The target was a 6-O-methylguanine DNA methyltransferase from the Bacteroidota/Chlorobiota group: MAGSTSFFEQVWAVVAEIPPGRVTTYGDIAEHLGRRGAARTVGWALNEAVGTGLPCHRVVNRNGELTGRRHFETPHVMEERLRSEGVTFVGPNRVALDEHRWTPGKKNP

The starting design was an 88-residue minibinder: LKPFTRDELAIVLEIMLDFDEKIGPEYEDSERNKRMLDNAEAEMYLTFQRLFNSGKLTAEQVNSMSPKELEKFKEEVFKEFKEYADSQ

In silico complex, binder last:
Amino acid sequence: MAGSTSFFEQVWAVVAEIPPGRVTTYGDIAEHLGRRGAARTVGWALNEAVGTGLPCHRVVNRNGELTGRRHFETPHVMEERLRSEGVTFVGPNRVALDEHRWTPGKKNP
Amino acid sequence: LKPFTRDELAIVLEIMLDFDEKIGPEYEDSERNKRMLDNAEAEMYLTFQRLFNSGKLTAEQVNSMSPKELEKFKEEVFKEFKEYADSQ
């Protein structure tokens, strides 16, 4: 059924593959899906997935900031989950992106 | 508000993708303009959620539109939410 899968389903499938202790960006997901300018819409698709068991906490903006944190049970949940997985931070609500970045579509990115 | 069904979400995100592609570039020149666009997309998302939740619009109605009907529908949506963005 490749090619008939909706955009949000494609986003959710990528997010499901992010390993613990790694993060990716809204832009990296959009670019992987061939929609380079669609980072905002990737964010909208992820908002619908929070609470479903998908690791939405592993998606951050291009600066490593936890811009999606407001969609979790409390604003601290996203950071707490990332820290429990070994993700380090360079400031409040900002991950050490260079140390933890995972690129969609690569076997061991 | 109730979450979108899968069919509704597919429709809304495709419309928002098209809005990003056609309208979004006009707003990339400053952080203020980017926020105006963000606000318009948030309002668009909520508006569709209300329409689908109330039954004033259904996924079947949108999916049954001819290509010309769908294009006209999207043009009206884009006009409304571009005006919203510019009023922010």
């Amino acid at each position: 059924m490749a090619g008939s899968t909706s955009f949000f389903e494609q986003v959710w499938a990528v997010v499901a593959e992010i390993p613990p202790g790694r993060v990716t960006t809204y832009g990296d997901i959009a670019e992987h899906l061939g929609r380079r300018g669609a980072a905002r819409t990737v964010g909208w698709a992820l908002n619908e997935a929070v609470g479903t068991g998908l690791p939405c906490h592993r998606v951050v903006n291009r600066n490593g900031e936890l811009t999606g944190r407001r969609h979790f049970e409390t604003p601290h949940v996203m950071e707490e989950r990332l820290r429990s997985e070994g993700v380090t931070f360079v400031g409040p609500n900002r991950v050490a992106l260079d140390e933890h970045r995972w690129t969609p579509g690569k076997k061991n990115p | 508000l109730k979450p979108f069904t899968r069919d509704e979400l597919a429709i809304v995100l495709e419309i928002m993708l098209d809005f990003d592609e056609k309208i979004g570039p006009e707003y990339e020149d400053s952080e203020r303009n980017k926020r105006m666009l963000d606000n318009a997309e948030a309002e668009m998302y909520l508006t569709f959620q209300r329409l689908f939740n109330s039954g004033k619009l259904t996924a079947e109605q949108v999916n049954s539109m001819s290509p010309k009907e769908l294009e006209k529908f999207k043009e009206e949506v884009f006009k409304e939410f571009k005006e919203y963005a510019d009023s922010q």

The site on the target combined a hydrophobic surface around F7, F8, W44 and A45 with a loop, G34 to A38, leading into a helix at A39, R40 and T41. The binder's first helix laid L9, A10, L13, M16 and L17 across this site, while its second helix met the target's R40, W44 and E48.

Nothing was measured at the bench: all structures and effects on binding were predicted by a model. Each mutant was made from the baseline, meaning the best design so far, and compared with it.

Consider L13->T, which was predicted to weaken binding greatly. The leucine, on the binder's first helix, had rested against the target's F8, T41 and A45. With threonine, the binder could not be placed reliably, plausibly because a shorter, partly polar side chain left that surface poorly covered.

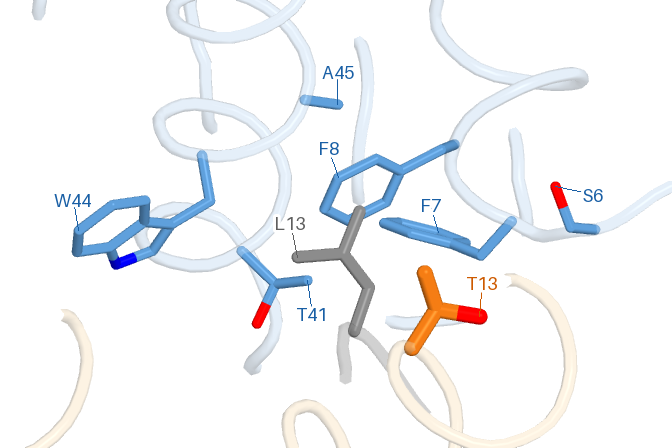
L13->T near the target's F8, T41 and A45, with the old side chain in gray, the new one in orange and target residues in blue. Here and below, any dashes link polar atoms that lie close in one sampled model; the text follows the consensus of the predictions, so the two can differ.

For A10->I, the computed result was a loss of binding relative to the baseline. The first-helix alanine had touched the target's F8, whereas isoleucine met E9 and W12. The binder's R6 and L9 also lost F8, and its L13 lost the target's T41. New contacts formed, including the binder's E14 and L17 with F8, but the extra bulk seemed to have shifted the helix into a poorer fit.

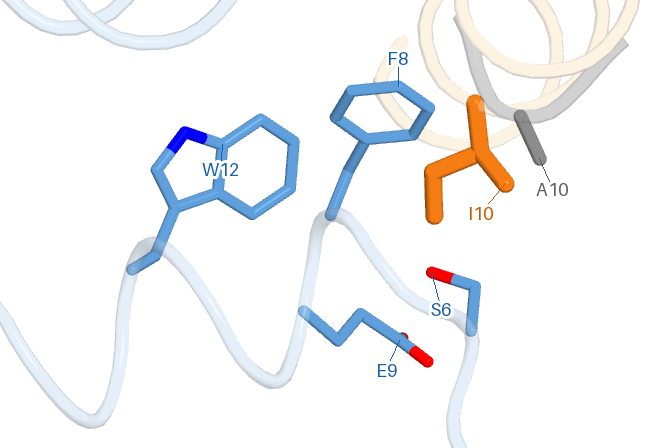
A10->I beside the target's F8, E9 and W12.

Next came L9->R, whose predicted binding was far weaker than the baseline's. This first-helix leucine had lain against the target's F8, W12 and E48. Arginine might in principle have paired with E48, but no dependable bound arrangement emerged. The likely cost was putting a charge where leucine had covered two aromatic rings.

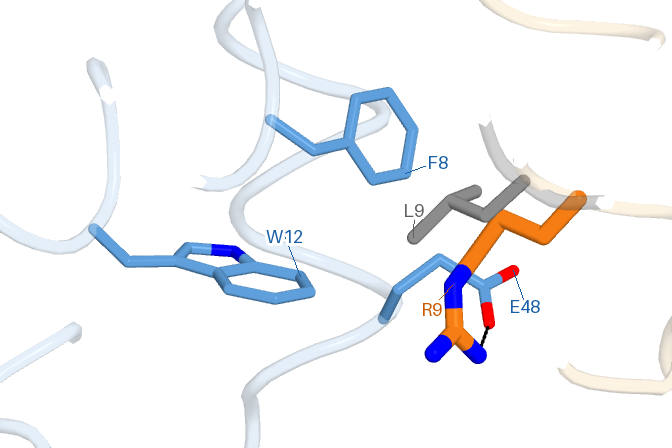
L9->R with the target's F8, W12 and E48.

Take L17->E, which sharply worsened modelled binding. Further along the first helix, leucine had sat among the target's F7, R35, A38 and T41. The glutamate mutant had no trustworthy placement, suggesting that this spot was too sheltered for a carboxylate, even with an arginine nearby.

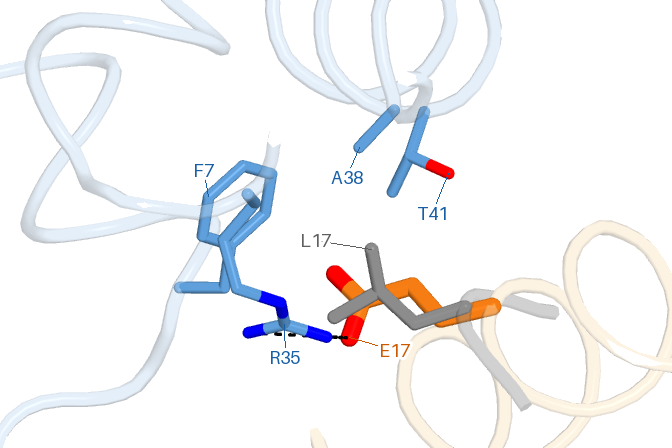
L17->E among the target's F7, R35, A38 and T41.

When A42->F was examined, the prediction was a loss of binding. On the binder's second helix, both alanine and phenylalanine touched the target's W44. The ring found no additional partner and may have crowded a place where a methyl group already reached.

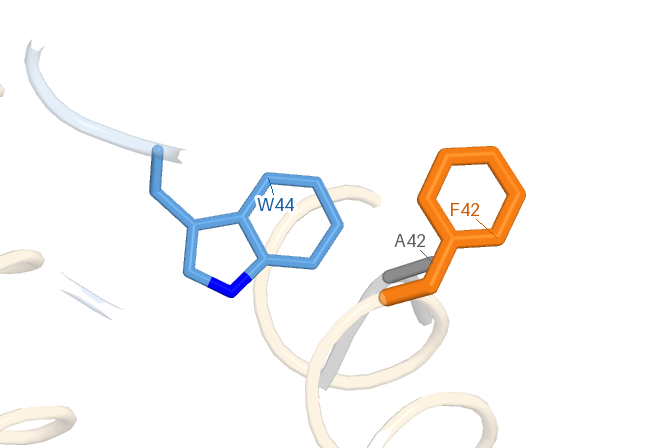
A42->F next to the target's W44.

The next mutant was A42->I, and its expected binding was weaker than the baseline's. Isoleucine also kept the contact with the target's W44 and added none. With an aromatic and a branched replacement both losing, small size looked like alanine's advantage.

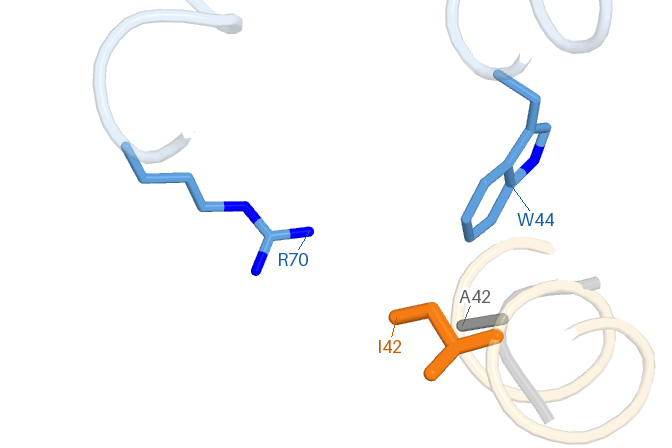
A42->I with the target's W44 and R70.

Consider L37->I, which left predicted binding about the same. Both isomers leaned from the second helix onto the target's R40, so this contact appeared indifferent to where the side chain branched. The starting design remained the baseline.

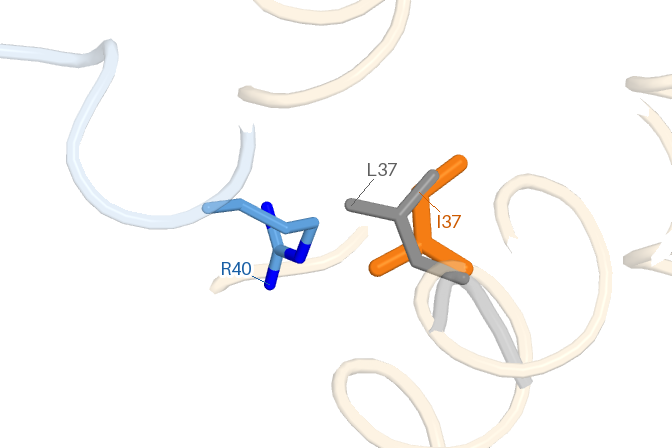
L37->I alongside the target's R40.

For D20->E, the computed result was a gain in binding. Aspartate, on the first helix, had made a hydrogen bond to the target's T41. Glutamate kept it, settled against G37, A38 and R40, and added hydrogen bonds to the backbone of R40 and T41.

The first turn of a helix exposes backbone NH groups that suit a carboxylate, and one extra methylene probably brought those of the target within reach. This edit was carried forward.

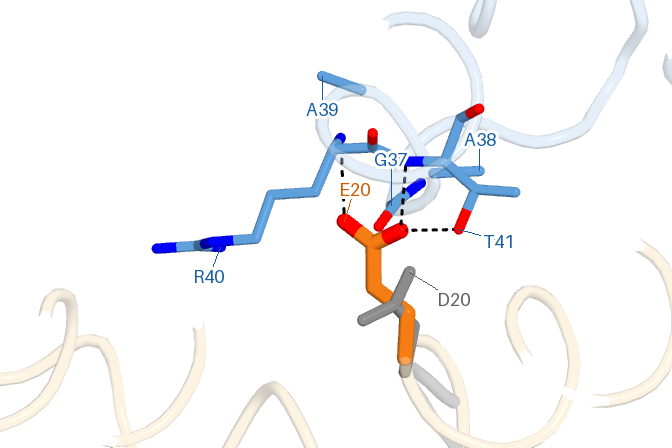
D20->E at the target's G37, A38, A39, R40 and T41.

Then came L17->F, with predicted binding far below the new baseline's. Phenylalanine retained leucine's contacts with the target's R35 and A38 but gave up F7 and T41. The binder's E21 also lost its salt bridge to R35. The ring was presumably too large to sit where leucine had, disturbing its neighbour as well.

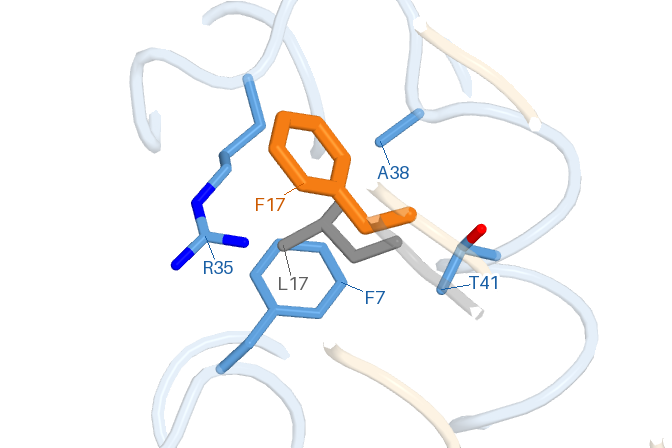
L17->F amid the target's F7, R35, A38 and T41.

Take E41->L, which improved modelled binding. The second-helix glutamate had touched the target's R40 and W44 and formed a hydrogen bond to W44. Leucine kept only R40, but elsewhere the binder's D18 gained a salt bridge to the target's R35, its E20 gained one to R40, and its E21 came to rest against R35.

Removing one acid from the several around R40 may have let the others settle more favorably, outweighing the lost hydrogen bond. The edit joined D20->E in the baseline.

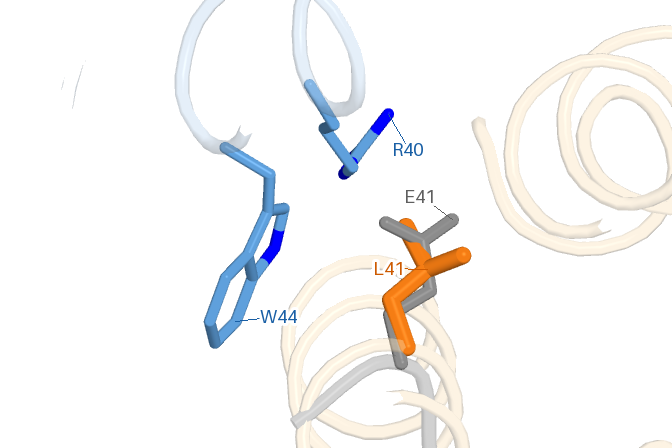
E41->L beside the target's R40 and W44.

With A10->L, the prediction was a loss of binding. Leucine traded alanine's contact with the target's F8 for W12, and the binder's L9 lost F8 while its L17 picked it up. This echoed the isoleucine mutant and strengthened the inference that position 10 had little room to spare.

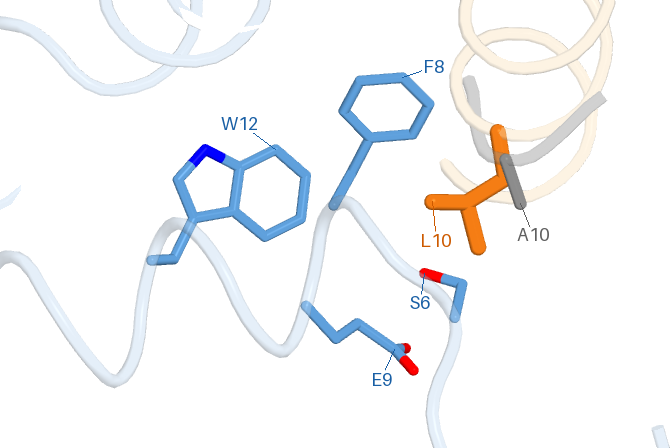
A10->L near the target's F8, E9 and W12.

The E21->D mutant followed, and its computed binding was weaker than the baseline's. This first-helix glutamate had both lain against the target's R35 and formed a salt bridge with it. Aspartate preserved only the salt bridge, which suggested that the length of the side chain mattered along with its charge.

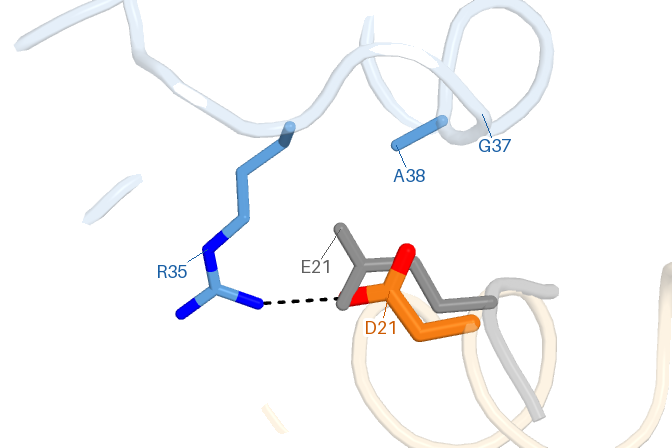
E21->D with the target's R35, G37 and A38.

Consider K34->W, which was predicted to worsen binding. The second-helix lysine had been close to the target's R62, another positive charge, and tryptophan replaced that potential repulsion with a packing contact. However, the binder's E20 and E28 both lost their salt bridges to the target's R40, probably a greater cost than the local benefit.

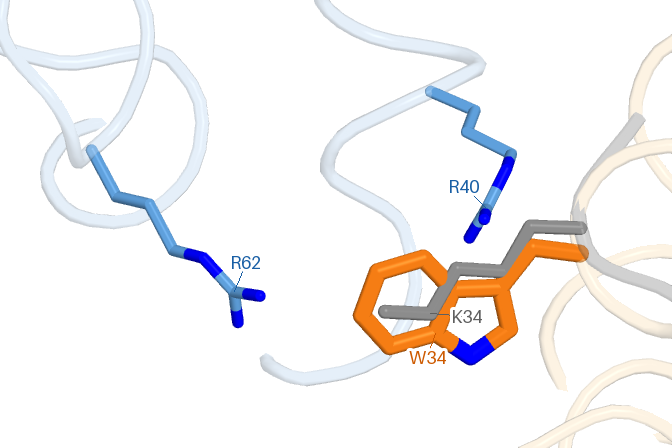
K34->W with the target's R40 and R62.

For L17->A, the modelled result was a gain in binding. In this baseline, leucine had touched the target's F7 and R35, whereas alanine touched F7 and T41. The binder's L13 gained contact with T41, its E14 formed a salt bridge to R35, and its E20 added a hydrogen bond to the target's A39 backbone, although its L9 lost W12.

A small nonpolar residue may have let the helix sit closer, without glutamate's charge or phenylalanine's bulk. The edit became part of the baseline.

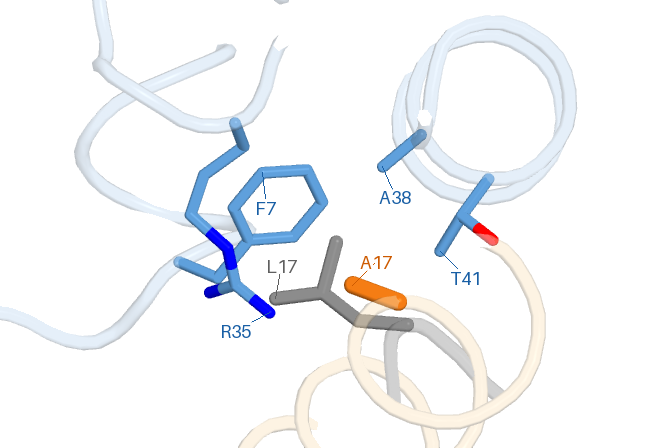
L17->A among the target's F7, R35, A38 and T41.

Next was M16->H, whose predicted binding was far weaker than the baseline's. Methionine had reached from the first helix to the target's W44. With histidine, the binder's position was too uncertain to read contacts from. A rigid, polar ring was probably a poor substitute for a flexible, greasy chain against tryptophan.

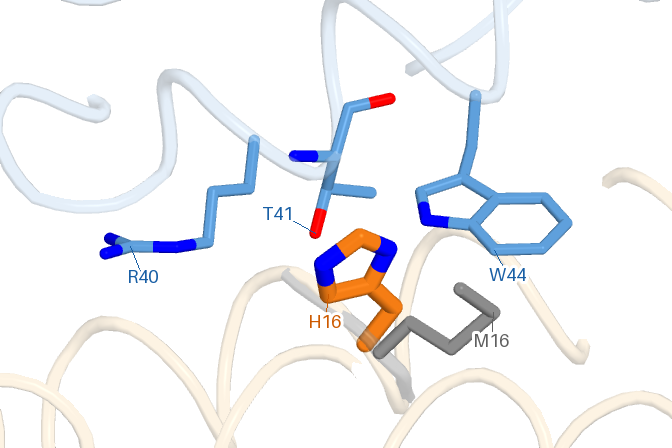
M16->H, laid onto the earlier design's pose, with the target's R40, T41 and W44.

Take L9->V, which left expected binding essentially unchanged. Valine kept leucine's contacts with the target's F8 and E48, and the binder's R6 added packing against E9. The position seemed to accept a smaller hydrophobic residue where it had rejected arginine, but the baseline kept leucine.

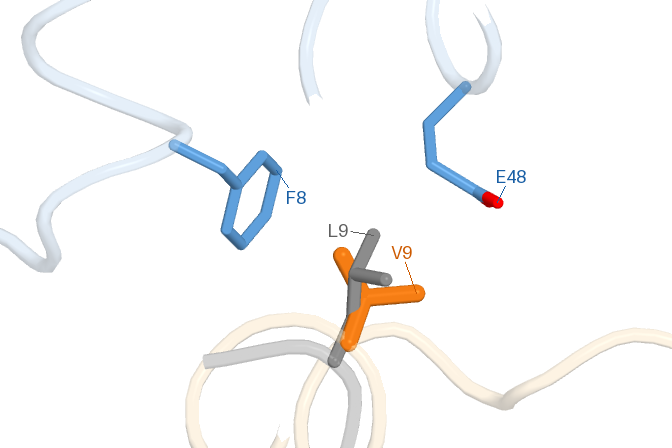
L9->V beside the target's F8 and E48.

The best design overall carried L17->A/D20->E/E41->L and was predicted to bind far better than the start, with a confidently modelled interface: LKPFTRDELAIVLEIMADFEEKIGPEYEDSERNKRMLDNALAEMYLTFQRLFNSGKLTAEQVNSMSPKELEKFKEEVFKEFKEYADSQ

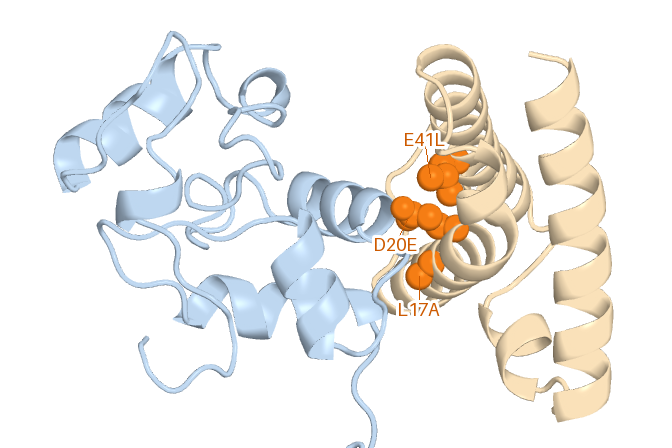
The whole final complex, with the target in pale blue, the binder in pale orange and the side chains of L17->A/D20->E/E41->L as orange spheres.

Taken together, the predictions favored a binder with a nonpolar face over the target's F8 and W44: leucine or valine at position 9, leucine at 13 and methionine at 16. Alanine did best at binder positions 10, 17 and 42, where the two proteins apparently approached closely. Against the target's R40, leucine or isoleucine served at 37, and leucine was preferred to glutamate at 41.

Beside that face, the predictions favored acids with enough reach: glutamate at binder position 20 for the target's A39 to T41 backbone and R40, and glutamate at 21 for R35. The binder's E14, D18, E28 and D38 also paired with those arginines, while its R6 and Y45 met the target's E9 and E48, though none of these was varied. The things to avoid in the binder were polar or charged residues in the nonpolar face, bulk at the alanine positions, shorter acids at 20 and 21, and new contacts bought at the expense of salt bridges to the target's R35 and R40.